The target is an NADH dehydrogenase from the Terrabacteria group: MAPEEEVKSRDLVLIWYSGDLEKTWASLILATTAAASGVNTKVFITFWGLQAFVKDEVRVTGETWMQKMLSLMQRPGMSHRKLSKMNFLGMGPWMMGVLAKKYGVAKPTELLEAAQALGVEFMPCQMTMDMFGLKREDMIDGLGEPVGAATVIDLLNNGASSLFI

The starting design is a 77-residue minibinder: SLVRRVQYRLADVAYDAADKPENMRKSFAMAMDIEAAMMRLMEGQQSDDPRMVAEALQELERQDRRLKAFRAEIAAQ

Predicted structure:
Amino acid sequence: MAPEEEVKSRDLVLIWYSGDLEKTWASLILATTAAASGVNTKVFITFWGLQAFVKDEVRVTGETWMQKMLSLMQRPGMSHRKLSKMNFLGMGPWMMGVLAKKYGVAKPTELLEAAQALGVEFMPCQMTMDMFGLKREDMIDGLGEPVGAATVIDLLNNGASSLFI
Amino acid sequence: SLVRRVQYRLADVAYDAADKPENMRKSFAMAMDIEAAMMRLMEGQQSDDPRMVAEALQELERQDRRLKAFRAEIAAQ
Repeated sequence: MAPEEEVKSRDLVLIWYSGDLEKTWASLILATTAAASGVNTKVFITFWGLQAFVKDEVRVTGETWMQKMLSLMQRPGMSHRKLSKMNFLGMGPWMMGVLAKKYGVAKPTELLEAAQALGVEFMPCQMTMDMFGLKREDMIDGLGEPVGAATVIDLLNNGASSLFI
Repeated sequence: SLVRRVQYRLADVAYDAADKPENMRKSFAMAMDIEAAMMRLMEGQQSDDPRMVAEALQELERQDRRLKAFRAEIAAQ
């Protein structure tokens, strides 16, 4: 790696807030592409984004009744966008999967593996893990240590670009 | 969340199924069943009907298990 390119010229921090499929896919495409292009890429996973990184076998998370209820009660209709969104509840995800295969776009799990192999650091937000009662054993392998928002602010103060998704 | 987990798995299954017409047809039928279950969930939430919400969530759990089984079936082909 060229020393000049390492010095703050191409740092990216993705703030991954949403658990929506299309935004998850977009975040992974951006992270993988940025890393493949030599951009020093970090992903800060916060709030609903954390749900994308919970292990397959975990059905309910949290210690308190409020945390357990949050893990069960993610309502797609709370925003009143069910018919106006591109991923029509079930048919949207199906179409995205078929089209991704047809046009050679890797699926999210493959993009995650590629991003990790390319050195993208996935940093779960400690405060929202605590708030939701998510423990490290609930989360997939390969994530970085949980961090606070101060880590993100420090990266921005040192010149990183950011995208909030 | 169960809804997002089902959506992620459905996209994953649809991806793997797209190579073979029979698998694609089965995945489409599953997508339609899931769409109906999610619409019932939203209807139950909108009308404050906790029984309809619970039944829709149970159906989504069943659909998630169907997706897992079908993905395993595709992988064995």

The binder has three helices. Helix 1 runs across the site, from target Gly19, Asp20 and Leu21 to the target helix bearing Pro93, Trp94 and Gly97, with target Asp56 and Lys107 offering charges alongside. Helix 2 covers target Trp94 and the stretch from Leu89 to Met91, while helix 3 stays at the periphery. All structures and binding effects described here are computed predictions, not laboratory measurements.

The first variant makes two mutations in the binder, p.Tyr8His and p.Arg9Lys. In helix 1, Tyr8 rests against target Leu21, Thr24 and Ala52 and hydrogen-bonds to Thr24 and the Gly19 backbone, while Arg9 pairs with target Asp56. The combination is predicted to impair binding, so the starting sequence remains the working design. No reliable pose emerges. Histidine may be too short to do the tyrosine's job, but its effect cannot be separated from the lysine's.

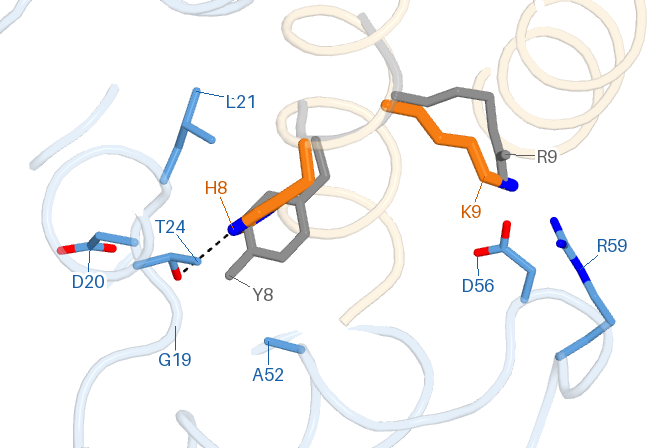
Binder mutations p.Tyr8His and p.Arg9Lys near target Gly19, Leu21, Thr24 and Asp56, with old side chains gray, new ones orange and target residues blue. Only one of the repeated predictions is pictured each time, with dashes for its possible hydrogen bonds; the discussion ignores those that don't recur across predictions.

Next, p.Tyr15Trp is paired with p.Met42Ala. Binder Tyr15, in helix 1, lies against target Gly97, Ala100, Lys101 and Lys107, and Met42, in helix 2, contacts target Leu89. Predicted binding is severely impaired, and the pair is dropped. The binder cannot be placed with confidence, so a bulkier ring and a lost hydrophobic contact are both possible causes.

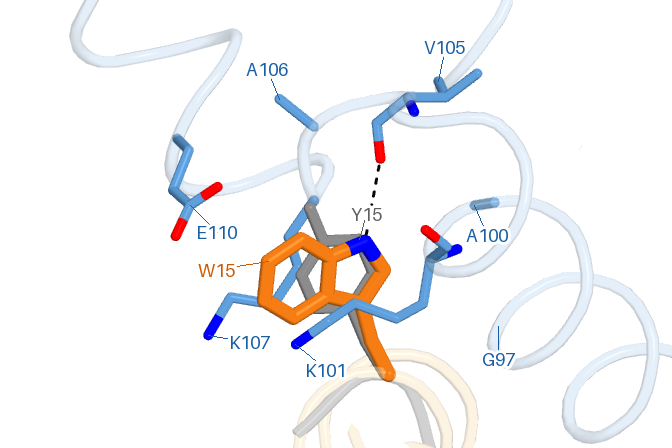
Binder mutation p.Tyr15Trp beside target Gly97, Ala100, Lys101 and Lys107.

Two conservative mutations follow, p.Asp12Glu and p.Ile34Val. Asp12 in binder helix 1 forms a salt bridge with target Lys107, and Ile34 in helix 2 only grazes target Gly90. Together they are predicted to improve binding, and both enter the working design. Glu12 keeps the salt bridge and also hydrogen-bonds to the side chain and backbone of target Thr109, while Val34 settles against target Gly90. The extra methylene plausibly lets the carboxylate reach partners that aspartate cannot, though this variant alone does not apportion the credit.

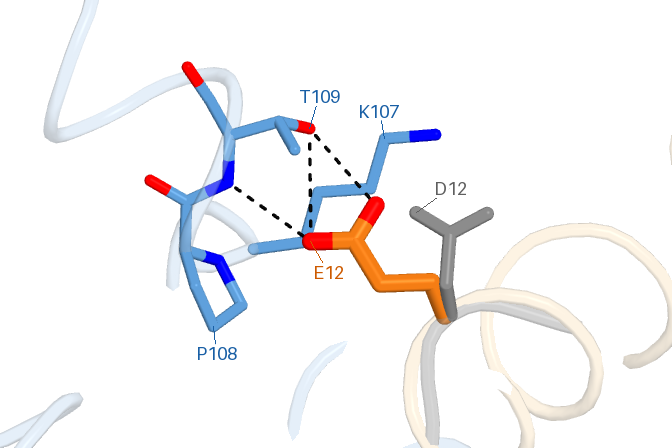
Binder mutation p.Asp12Glu with target Lys107, Pro108 and Thr109.

The reversal p.Glu12Asp shortens the side chain that spans target Lys107 and Thr109, leaving binder Val34 in place. This is predicted to impair binding, so glutamate stays. Aspartate still pairs with target Lys107 but loses Thr109. Since the charge is the same, reach is the likely difference.

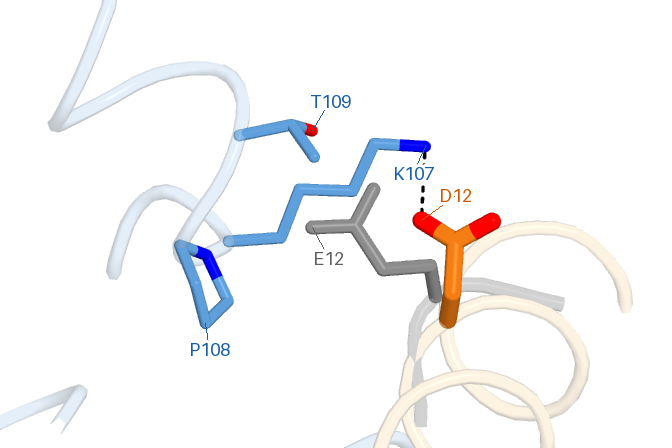
Binder mutation p.Glu12Asp next to target Lys107, Pro108 and Thr109.

Now p.Tyr15Trp is made alone. In the working design, Tyr15 lies along target Gly97, Ala100, Lys101 and Lys107 and hydrogen-bonds to the backbone of target Val105. Predicted binding is essentially unchanged, and tyrosine is retained. Tryptophan reproduces these contacts, suggesting that either aromatic hydrogen-bond donor will serve. That points toward p.Met42Ala as the trouble in the earlier pair, although the background sequence has since changed.

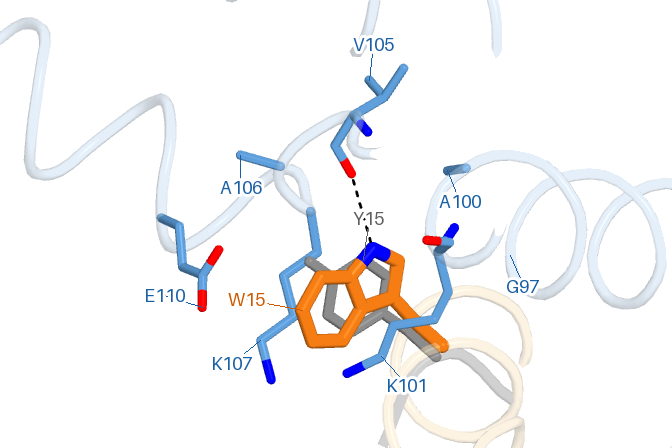
Binder mutation p.Tyr15Trp among target Gly97, Lys101, Val105 and Lys107.

Near the start of helix 1, p.Arg4Lys comes with p.Gln7Thr. Binder Arg4 touches target Gly19 and forms a salt bridge with Asp20; binder Gln7 rests on target Pro93 and hydrogen-bonds to the backbone of Phe88 and Leu89. The variant is predicted to impair binding greatly and is set aside. It has no trustworthy pose. Both replacements are shorter, so either may fall short of its polar partners despite similar chemistry.

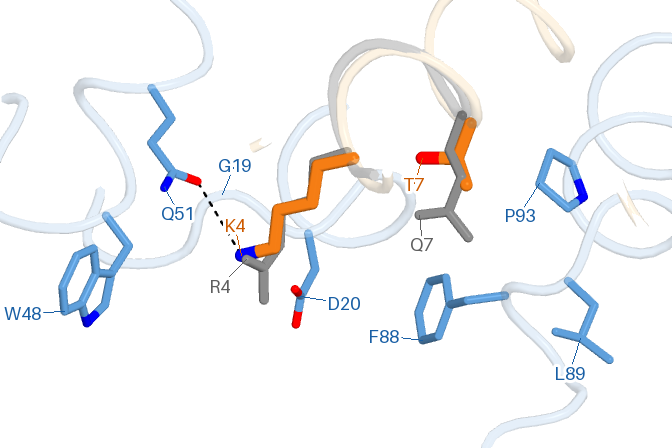
Binder mutations p.Arg4Lys and p.Gln7Thr with target Gly19, Asp20, Phe88, Leu89 and Pro93.

The mutations p.Ser1Ala and p.Met42Trp alter residues with only glancing contacts in the working design, Ser1 with target Gln51 and Met42 with target Leu89. The prediction is impaired binding, and neither is kept. Ala1 makes a main-chain hydrogen bond to the backbone of target Ser71, while Trp42 merely brushes target Gly77. The large ring apparently finds no pocket, but these contacts do not clearly explain the loss.

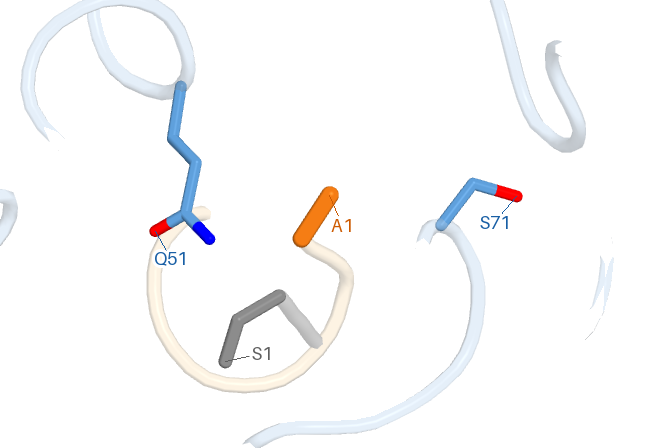
Binder mutation p.Ser1Ala near target Gln51 and Ser71.

Another variant swaps hydrophobic side chains for acids through p.Phe28Glu and p.Leu57Glu. Phe28 in binder helix 2 leans on target Met91 and Trp94, whereas Leu57 in helix 3 has no persistent target contact. Binding is predicted to improve, and both mutations are carried forward. Glu28 still lies against target Trp94 but gives up Met91, Glu57 stays clear of the target, and binder Val34 loosens from target Gly90. The contacts do not account for the gain. A more polar binder surface may help, through either position.

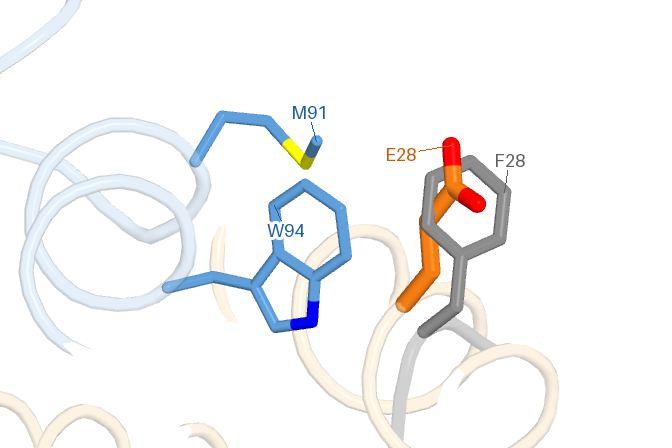
Binder mutation p.Phe28Glu beside target Met91 and Trp94.

Back in helix 1, p.Ala11His is combined with p.Asp16Gln. Binder Ala11 is tucked against target Leu21 and Pro93, and Asp16 forms a salt bridge with target Lys107. These mutations are predicted to impair binding sharply, leaving the working design as it is. The binder's placement becomes uncertain. An imidazole probably crowds a space suited to a methyl group, and glutamine cannot form the salt bridge; either could matter.

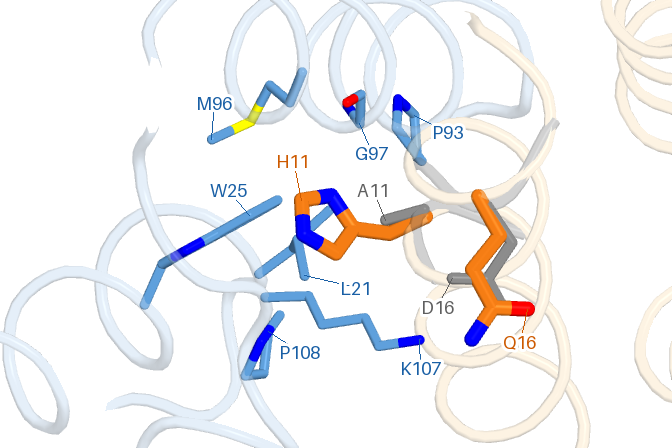
Binder mutations p.Ala11His and p.Asp16Gln, overlaid on the earlier design's pose, with target Leu21, Trp25, Pro93 and Lys107.

In helix 2, p.Val34Ile accompanies p.Glu35Met. Val34 is now only just in contact with target Gly90, while Glu35 lies against target Met91 and hydrogen-bonds to its backbone. A large impairment of binding is predicted, and the variant is discarded. There is no dependable pose to inspect. Isoleucine was compatible with the starting interface, so suspicion falls on methionine, a poor substitute for a carboxylate as a hydrogen-bond acceptor.

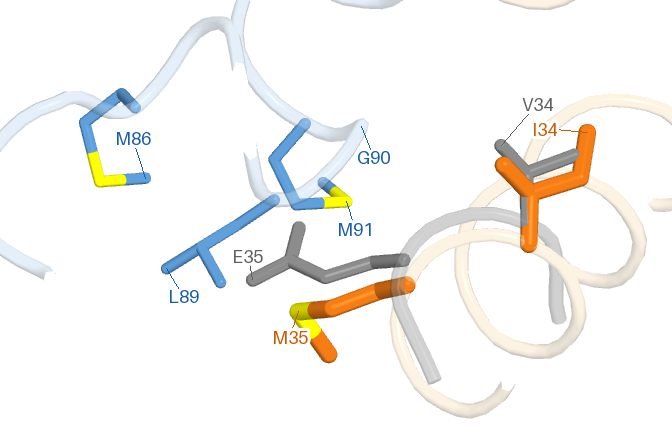
Binder mutations p.Val34Ile and p.Glu35Met near target Met86, Leu89, Gly90 and Met91.

The same helix takes p.Ser27Ile and p.Gln46Tyr. Binder Ser27 hydrogen-bonds to target Trp94, and Gln46 skims target Ser79. This pair is predicted to impair binding heavily and is not adopted. No convincing complex is obtained. Isoleucine removes the hydroxyl and adds branched bulk beside the indole, a plausible cause, though the tyrosine cannot be excluded.

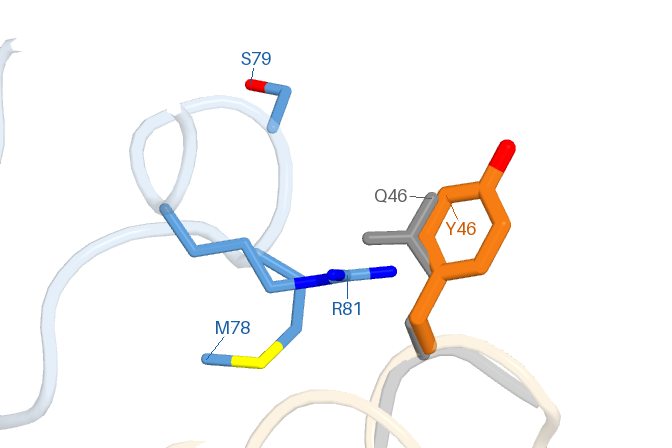
Binder mutation p.Gln46Tyr, overlaid on the earlier design's pose, with target Met78, Ser79 and Arg81.

With p.Ser1Gly, the binder's first residue, which lightly touches target Gln51 and Gln74, is left without a side chain. Predicted binding stays about level, and serine remains. Gly1 hydrogen-bonds through its backbone to target Gln51, but such a bond at a presumably mobile chain end may be worth little.

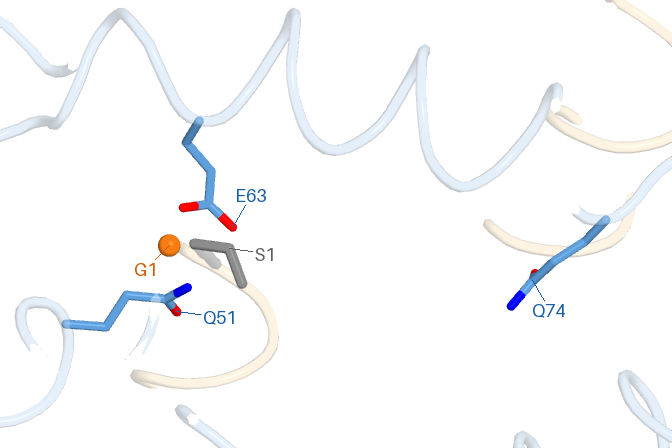
Binder mutation p.Ser1Gly with target Gln51, Glu63 and Gln74.

Then p.Glu12Asp returns, this time with p.Arg71Leu. Binder Glu12 engages target Lys107 and Thr109, and Arg71 in helix 3 puts a positive charge near that same lysine. Binding is predicted to be strongly impaired, so neither mutation is taken up. Asp12 loses target Thr109 and scarcely reaches Lys107, and Leu71 makes no lasting contact. Elsewhere, binder Arg5 loses its hydrogen bond to the target Val58 backbone, and binder Met42 picks up target Met86. Any relief of charge repulsion seems insufficient to offset the shorter acid, and leucine may carry its own cost.

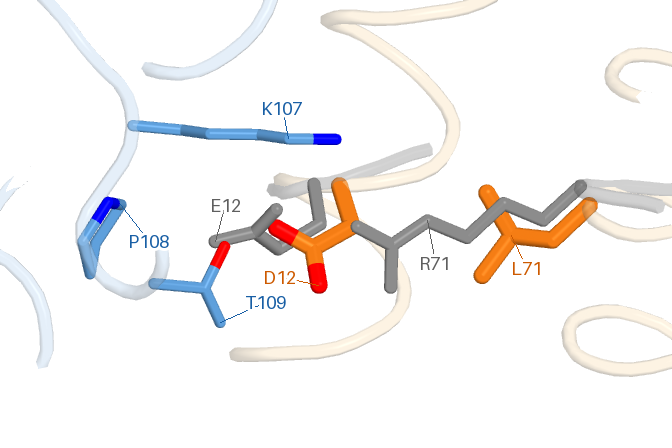
Binder mutations p.Glu12Asp and p.Arg71Leu with target Lys107, Pro108 and Thr109.

The single mutation p.Leu2His changes a helix 1 residue that has no consistent contact with the target. It is predicted to improve binding and joins the working design. His2 makes no steady contact either, so nothing direct explains the result. Binder Arg5 is no longer close to target Arg59, which might indicate an indirect easing of repulsion.

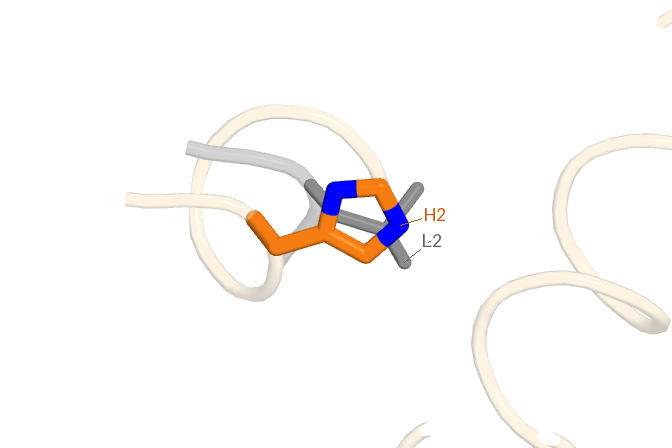
Binder mutation p.Leu2His, with no target residue near enough to draw.

In p.Ala31Asn, an amide replaces the small helix 2 side chain that sits against target Trp94. Predicted binding is impaired by a wide margin, and alanine stays. Yet Asn31 still touches target Trp94 and adds a hydrogen bond to the Met91 backbone, while binder Tyr8 regains its bond to target Thr24. These contacts do not explain the loss. Fitting a larger, polar group against the indole and stripping its water may cost more than the new bonds repay.

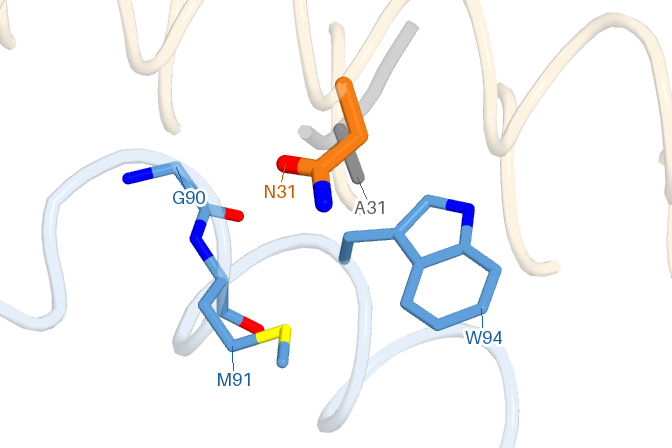
Binder mutation p.Ala31Asn beside target Gly90, Met91 and Trp94.

The pair p.Gln7Leu and p.Glu28His involves both interface helices. Binder Gln7 contacts target Pro93 and hydrogen-bonds to the Leu89 backbone, and Glu28 rests on target Trp94. The variant is predicted to impair binding severely and is not kept. Leu7 retains target Pro93 but cannot make the hydrogen bond, His28 touches target Met91 and Trp94, and binder Leu10 comes away from Trp94. Both variants that replace Gln7 fare badly, consistent with a role for its long amide, but neither isolates it.

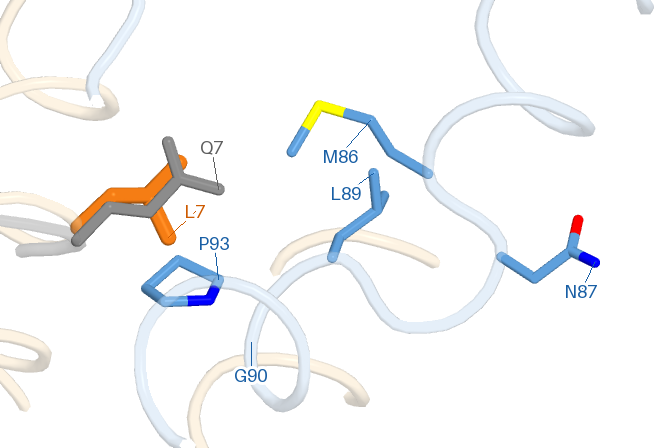
Binder mutation p.Gln7Leu with target Leu89, Gly90 and Pro93.

The best design overall carries p.Leu2His, p.Asp12Glu, p.Phe28Glu, p.Ile34Val and p.Leu57Glu. It is predicted to bind far better than the starting design, with a confidently modelled interface.

Its sequence is: SHVRRVQYRLAEVAYDAADKPENMRKSEAMAMDVEAAMMRLMEGQQSDDPRMVAEAEQELERQDRRLKAFRAEIAAQ

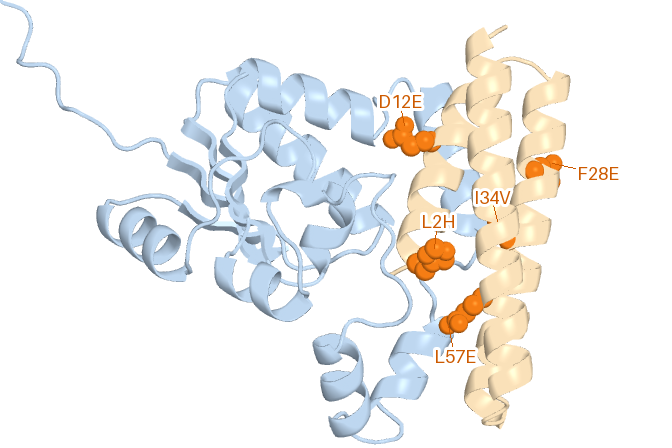
The final complex, with the target pale blue, the binder pale orange and side chains that differ from the start as orange spheres.

Against this target, the predictions favor a close-fitting hydrophobic center bordered by polar side chains long enough to reach their partners. Binder Leu10, Ala11, Ala14, Met24 and Ala31 cover the surface around target Pro93 and Trp94. Alanine is strongly preferred to asparagine at binder position 31, and position 11 probably needs to stay small too. Binder Tyr8 covers target Leu21, position 15 accepts tyrosine or tryptophan, and Met38, Met39 and Met42 meet the target loop bearing Met86 and Leu89.

The clearest polar preference is glutamate over aspartate at binder position 12, where it reaches both target Lys107 and Thr109. Paired mutations suggest, less firmly, keeping binder Arg4, Arg9 and Asp16 opposite target Asp20, Asp56 and Lys107, respectively, along with the hydrogen bonds from binder Gln7 and Glu35 to the target backbone and from Ser27 to target Trp94. Polar residues suit the best design at positions 2, 28 and 57, for reasons the contacts leave open. The predictions argue against shortening the polar anchors, crowding the small central residues, or assuming that an added hydrogen bond means tighter binding.